The target is the Veg protein: MARNALLDIKRSLDGHIGERILLKANGGRRKTVERSGILEETYPSVFVVKLDDDQLFERVSYSYADILTETVELTVCRENEHIRITFVQQ

The starting antibody Fv, numbered sequentially along each chain: VH: QVQLVQSGGGVVQPGRSLKLSCLASGYTFNYYLMNWVKQRPGRGLEWIGRILFDSGTIHYNQDFKDRFTISRDKSKNTLYLQMNSLRPEDTAVYYCARRRGNRLNDWGQGTLVTVSS VL: DIQMTQSPSTLSASVGDRVTITCKASENIYQNLSWYQQKPGKAPKLLIYGATRLYTGVPSRFSGSGSGTDFTLTISSLQPDDFATYYCGQFVGKQVTFGQGTKVEVK

Folding the sequences together gives this model.
Amino acid sequence: MARNALLDIKRSLDGHIGERILLKANGGRRKTVERSGILEETYPSVFVVKLDDDQLFERVSYSYADILTETVELTVCRENEHIRITFVQQ
Amino acid sequence: QVQLVQSGGGVVQPGRSLKLSCLASGYTFNYYLMNWVKQRPGRGLEWIGRILFDSGTIHYNQDFKDRFTISRDKSKNTLYLQMNSLRPEDTAVYYCARRRGNRLNDWGQGTLVTVSS
Amino acid sequence: DIQMTQSPSTLSASVGDRVTITCKASENIYQNLSWYQQKPGKAPKLLIYGATRLYTGVPSRFSGSGSGTDFTLTISSLQPDDFATYYCGQFVGKQVTFGQGTKVEVK
């Protein structure tokens, strides 16, 4: 079950390579870190985001487990719509 | 609107090399996924590979990776396909195409390559 | 690798007909499928993306449906400009694969 969920997340992200995304990292205690950029690559265990030019780091990576556990929330930003990537709800 | 203008095709003998060019113009140049697609006469579409224009990261269809090289020049906004050791079955129209998410959104006009004795 | 199978390979139709083309993926591709139209001597043109979303400038007689493994392109009332070859393409994983094409020709 957990392995299938991670594969589902990866394959959902595969269709968004090259698209703009918003990432919210949930640190608990109501602290969130927001990052935005382009979904650059989806490797077997992690995905890589090319961050916007106005940020300190050029690239950041997260595991698909970070999405599964909701440690990181990922939203795909398209014209006039935002699509949150999750395995839990359909 | 993104436009892709291709050049570099022609007739060559087997065993020779060609380098195809695809010049991109339009709105956002520094961050897009570029692809090469092959179409033999009367046949369907075959994906060759893609490159992230910013980082230069490339993924190939395994059938092409030993003889074909994808590259780009960021300063000229140009994508290249280097084709080596050409064979008659490489005779085709070659398209460059820009990917956005789950689509090939913009296509070049195509470049004909003919490999014959 | 994910294989895409289109049917039919060739379809004969008349102006005004409702035309349906199907595309089947060998694995779940969710909605990561697009449809293209190609006329002889011309580059393919995007029609539908994300399985169901109509690309800008494409006539509303074109529609797409499906998710997972089974997808359909429909032309509600075929026009003379619609005689062409149609391809589906998938975008799961590191590869892009296309269906073999469906030629829509004059009956």

Every structure and binding outcome here comes from prediction, and none has been measured.

Step 1 is VH L33F, at a CDR-H1 leucine that rests against target Ile17. The mutation is predicted to be harmful. The variant cannot be placed reliably on the target, perhaps because a rigid ring needs more room than leucine. The starting design remains the reference.

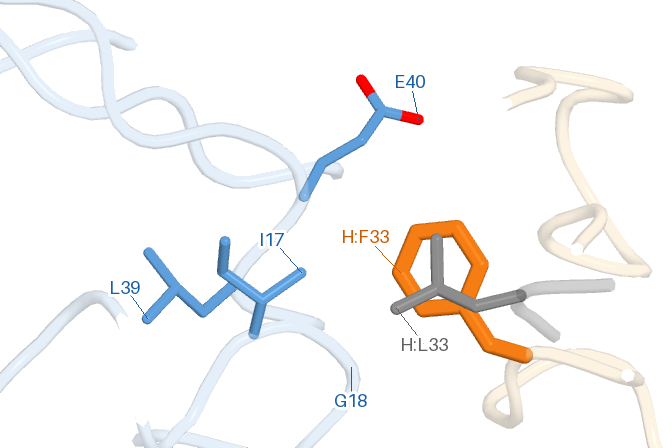
VH L33F beside target Ile17 and Glu40, with the old side chain in gray, the new one in orange and target residues in blue. Dashes in these pictures mark polar contacts in a single prediction; the text counts only contacts that most of the models share.

Step 2, VL K94W, replaces a CDR-L3 lysine that has no lasting contact with the target. The modelled interface deteriorates, and the mutation is dropped. No dependable binding mode emerges, which suggests that a bulky indole fits poorly here.

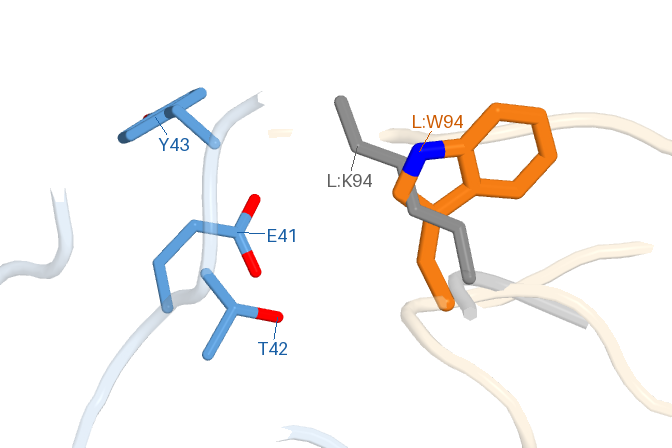
VL K94W near target Glu41, Thr42 and Tyr43.

Step 3 makes VH T57I in CDR-H2, where the threonine grazes target Glu41 and Tyr43. It is predicted to be harmless. Ile57 lies against target Glu40, but a hydrocarbon probably gains little from an acidic neighbour. The reference keeps threonine.

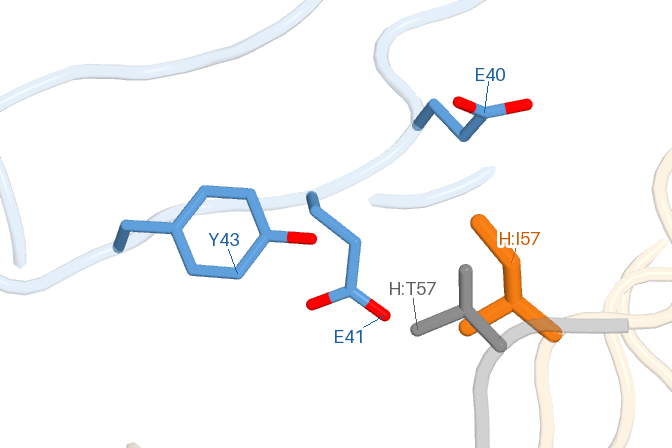
VH T57I with target Glu40, Glu41 and Tyr43.

Step 4 is VH Y31E, at a CDR-H1 tyrosine that leans on target Ile38. The change is predicted to be tolerated, without improving on the reference. Glutamate still reaches Ile38, so that contact apparently needs no ring, and VH Arg100 gains a salt bridge to target Glu79. Tyrosine stays.

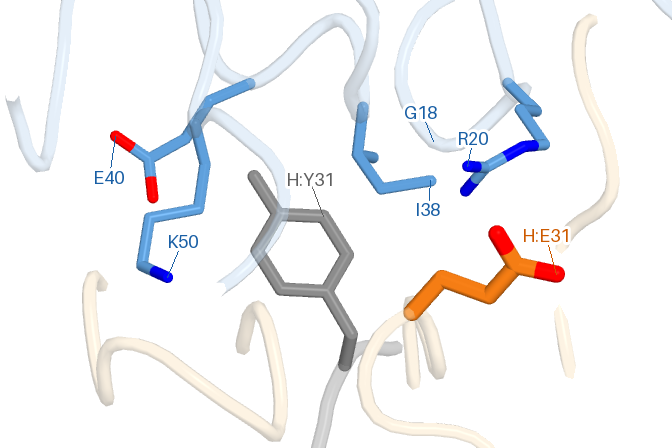
VH Y31E among target Arg20, Ile38, Glu40 and Lys50.

Step 5 combines VH R50K, VL Y30L and VL F91S. VH Arg50 forms a salt bridge with target Glu41. VL Tyr30 hydrogen-bonds to target Asp8 and packs against Asp8 and Arg11, while VL Phe91 skims target Asp14 and Gly15. The variant is expected to be a weaker binder and is set aside. Its placement is uncertain, and the loss cannot be traced to any one mutation.

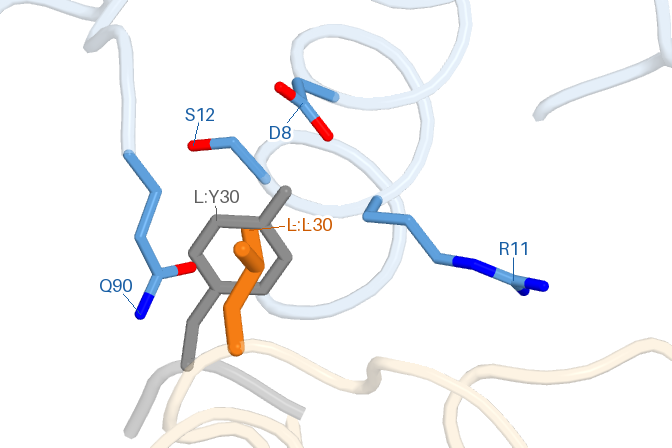
VL Y30L beside target Asp8, Arg11 and Ser12.

Step 6 brings together VH L52F, VH S55G and VL Y30H. VH Leu52 sits against target Glu40, VH Ser55 brushes target Glu40 and Arg59, and VL Tyr30 engages target Asp8 and Arg11. The combination is predicted to be damaging, so the reference stands. With no trustworthy complex to inspect, the cause is open: crowding by phenylalanine, a looser loop with glycine and a poor fit of histidine are all possible.

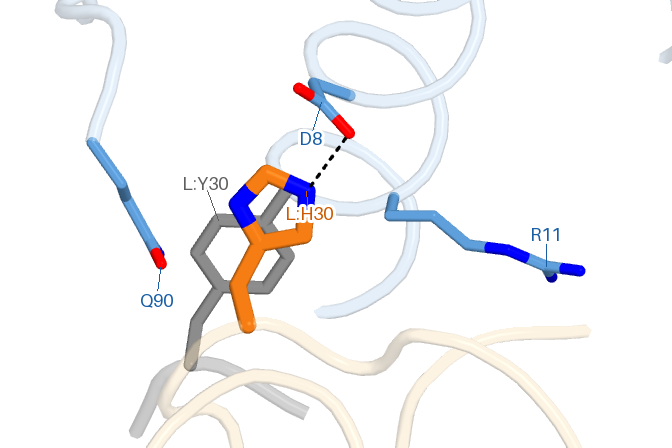
VL Y30H with target Asp8, Arg11 and Gln90.

Step 7 introduces R50L, R99M and N102S, all in VH. Arg50 pairs with target Glu41, and Arg99 hydrogen-bonds to the backbone of target Asp14. Asn102 lies against target Gly15, with a hydrogen bond between their backbones. The modelled interface deteriorates, and none of the mutations is kept. No convincing pose is found. Removing two positive charges near acidic residues may contribute, but the effects cannot be separated.

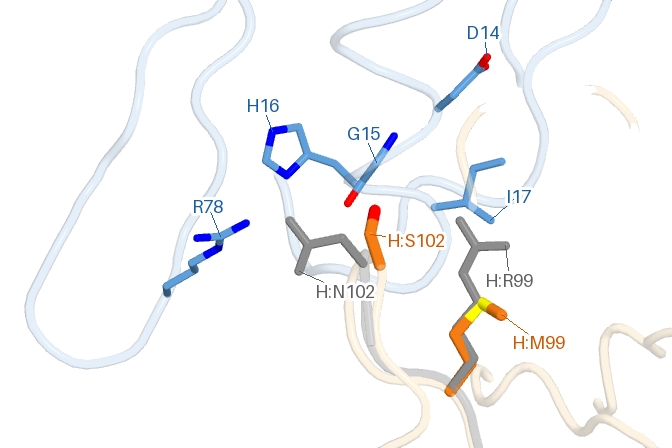
VH N102S and R99M, with the variant laid onto the earlier design's pose, near target Asp14, Gly15, His16 and Ile17.

Step 8 returns to the VL lysine that lacks a steady target partner, with K94N. This mutation is predicted to be helpful and joins the reference. Asn94 lightly touches target Thr42, while VH His59 loses its packing against target Glu41. These contacts hardly explain the gain, though a short, neutral amide may fit where lysine and tryptophan are too large.

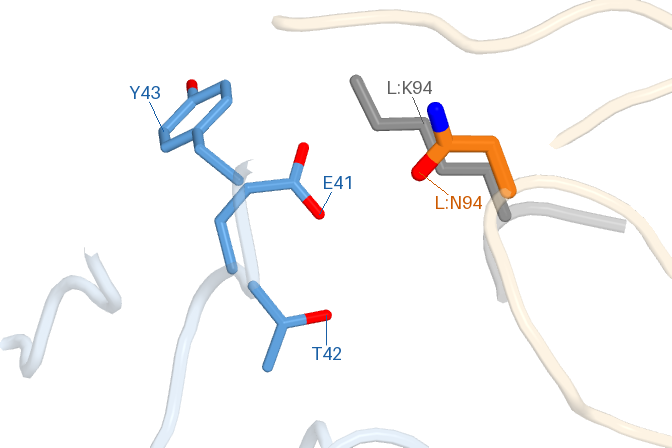
VL K94N near target Glu41, Thr42 and Tyr43.

Step 9 tests VH R99I alone, replacing the CDR-H3 arginine that bonds to the backbone of target Asp14. The result is expected to be a much weaker binder, and arginine stays. The variant finds no reliable position on the target. Isoleucine's side chain cannot hydrogen-bond, and its branching close to the backbone may disturb the loop.

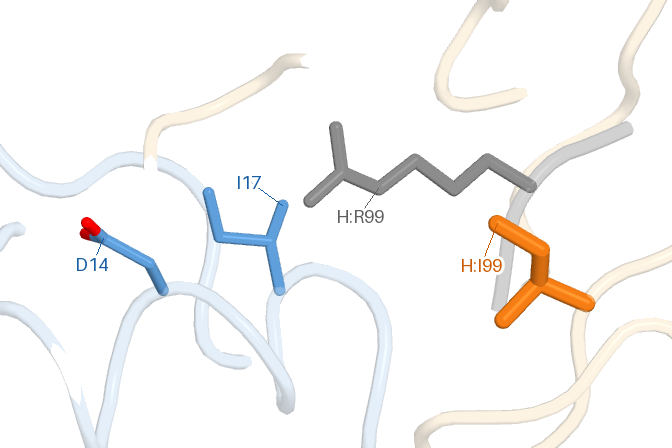
VH R99I with target Asp14 and Ile17.

Step 10 is VL Y30I, at the CDR-L1 tyrosine that bonds to target Asp8 and covers Asp8 and Arg11. The modelled interface improves, making this the reference. Ile30 keeps only the packing against Arg11, and VL Tyr49 now meets target Arg78. The tyrosine's hydrogen bond appears dispensable, and a compact, branched hydrocarbon may sit better along the aliphatic stem of Arg11.

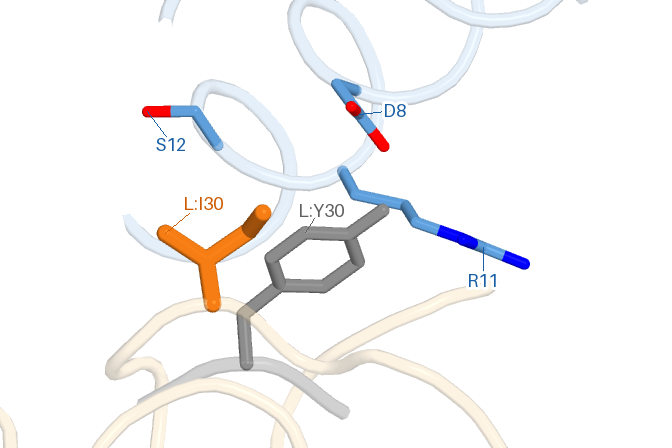
VL Y30I beside target Asp8, Arg11 and Ser12.

Step 11 makes VH Y31D. In the current reference, this tyrosine contacts target Gly18, Ile38 and Glu40. The mutation is predicted to be harmless but is not adopted. Asp31 only just reaches Gly18. Elsewhere, VH Thr57 settles against target Glu41, and VL Tyr49 loses its packing on target Arg78. As with glutamate, the result suggests that the ring contributes little.

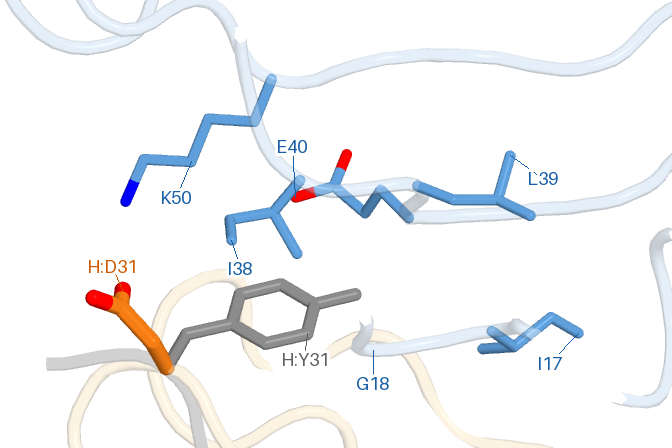
VH Y31D among target Gly18, Ile38 and Glu40.

Step 12 joins VH F29S to two reversions, VL I30Y and VL N94K. VH Phe29 has no persistent target contact, VL Ile30 rests on target Arg11, and VL Asn94 grazes target Asp14, Ile17, Glu41 and Thr42. Together, the mutations are predicted to be very harmful, and the reference holds. Tyr30 regains its bond to Asp8, while neither Ser29 nor Lys94 engages the target steadily. Packing is lost between VH Tyr31 and target Gly18, and between VL Tyr49 and target Arg78. Undoing two helpful mutations is a likely cause, although Ser29 may add to the loss.

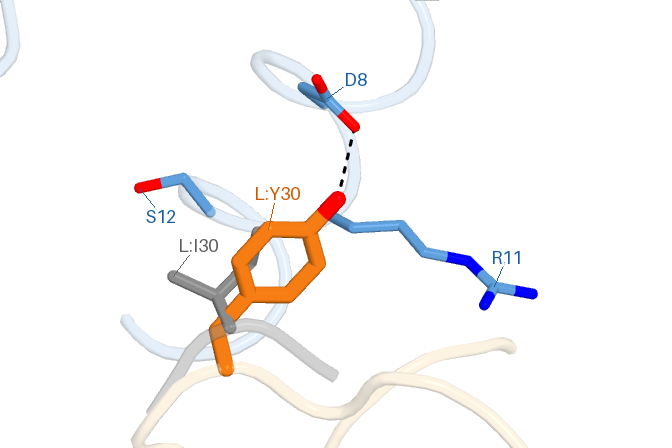
VL I30Y with target Asp8, Arg11 and Ser12.

Step 13, VL I30H, changes only the isoleucine lying against target Arg11. The modelled interface deteriorates sharply, so isoleucine remains. His30 still contacts Arg11, and new hydrogen bonds link VL Asn32 to the backbone of target Gly15 and VL Asn94 to target Glu41. However, Asn32 loses its packing on Gly15, as does VH Tyr31 on target Gly18 and Glu40. The polar ring may shift how the antibody sits, at a cost the added bonds do not repay.

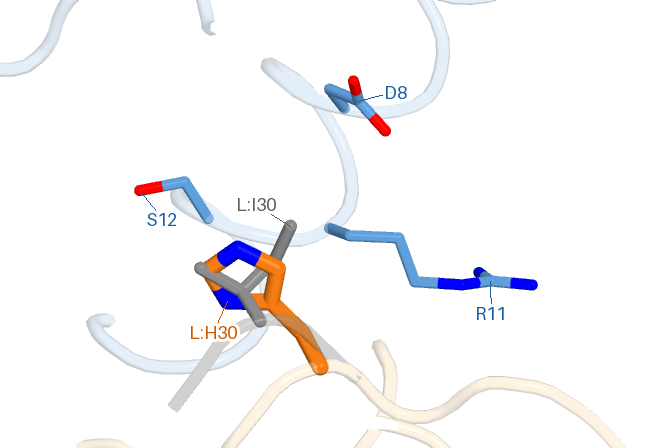
VL I30H beside target Asp8, Arg11 and Ser12.

Step 14 is VL R53F in CDR-L2, where the arginine forms a salt bridge with target Glu81 but lies near the like charge of target Arg78. The swap is predicted to be tolerated, and the reference is unchanged. Phe53 makes only glancing contact with both residues. VH Tyr31 no longer packs against target Glu40, nor VL Tyr49 against Arg78. Losing an attraction and a repulsion together may roughly cancel.

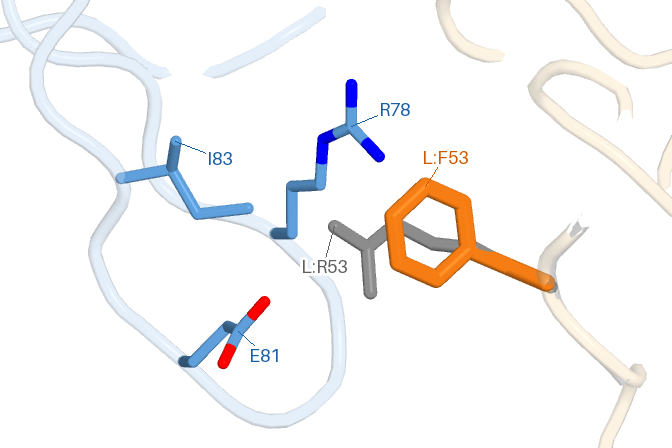
VL R53F near target Arg78, Glu81 and Ile83.

Step 15 combines F29D, T57K and R99Q in VH. Phe29 has no regular target partner, Thr57 brushes target Glu41, and Arg99 bonds to the backbone of target Asp14. The set is predicted to be advantageous and becomes the reference. Neither Asp29 nor Gln99 holds a target contact, and Lys57 merely skims target Tyr43. New packing appears elsewhere: VH Arg100 on target Gly18, VL Asn28 on target Arg11 and VL Ile30 on target Ser12. Meanwhile, VH Tyr31 gives up its packing on target Gly18 and Glu40. The benefit may come from the loops resettling, and no single mutation can be credited. In this setting the Arg99 bond is dispensable, so isoleucine's trouble there may have been its shape or lack of polarity.

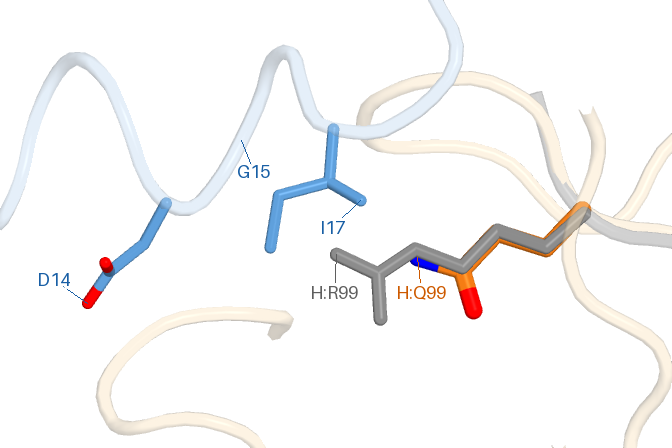
VH R99Q with target Asp14, Gly15 and Ile17.

The best design overall carries VH F29D, T57K and R99Q with VL Y30I and K94N: VH: QVQLVQSGGGVVQPGRSLKLSCLASGYTDNYYLMNWVKQRPGRGLEWIGRILFDSGKIHYNQDFKDRFTISRDKSKNTLYLQMNSLRPEDTAVYYCARQRGNRLNDWGQGTLVTVSS VL: DIQMTQSPSTLSASVGDRVTITCKASENIIQNLSWYQQKPGKAPKLLIYGATRLYTGVPSRFSGSGSGTDFTLTISSLQPDDFATYYCGQFVGNQVTFGQGTKVEVK

It is expected to be a much stronger binder than the starting design, although confidence in its modelled interface is only moderate.

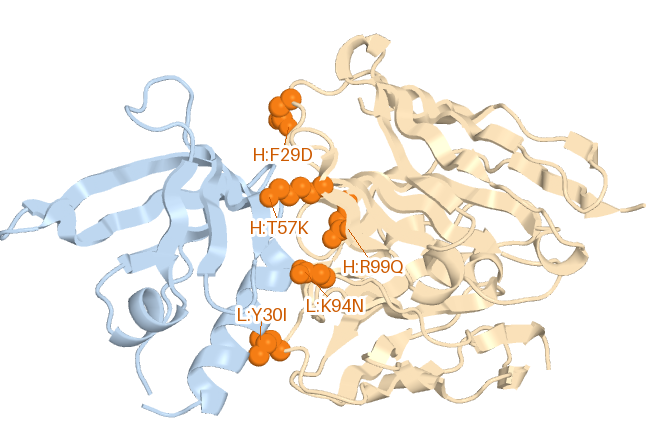
The whole final complex, with the target in pale blue, the binder in pale orange and the side chains that differ from the start as orange spheres.

The predictions favor a binder whose VL gathers around target Arg11. VL Glu27 supplies the opposite charge, Ile30 and Val92 provide compact hydrophobic packing, and Asn28 and Asn32 add hydrogen bonds. Nearby, the backbone of VL Gly93 bonds to target Asp14. A small polar side chain is preferred at VL position 94, where asparagine bonds to target Thr42 in the final model.

In VH, Gly101 and Asn102 pair backbone to backbone with target Ile17 and Gly15, and Arg100 covers target Gly18 and Glu19. VH Leu33 and Leu52 rest on target Ile17 and Glu40. VH His59 hydrogen-bonds to target Glu41, and VH Asp54 forms a salt bridge with target Lys50. VH positions 31 and 57 and VL position 53 appear permissive, while VH position 99 seems to suit a flexible polar residue such as arginine or glutamine.

The predictions argue against phenylalanine at VH 33, isoleucine at VH 99 and tryptophan at VL 94, and they prefer isoleucine to either tyrosine or histidine at VL 30. Beside the target's Arg11 helix, they favor close aliphatic packing over a polar ring, even when the ring brings extra hydrogen bonds.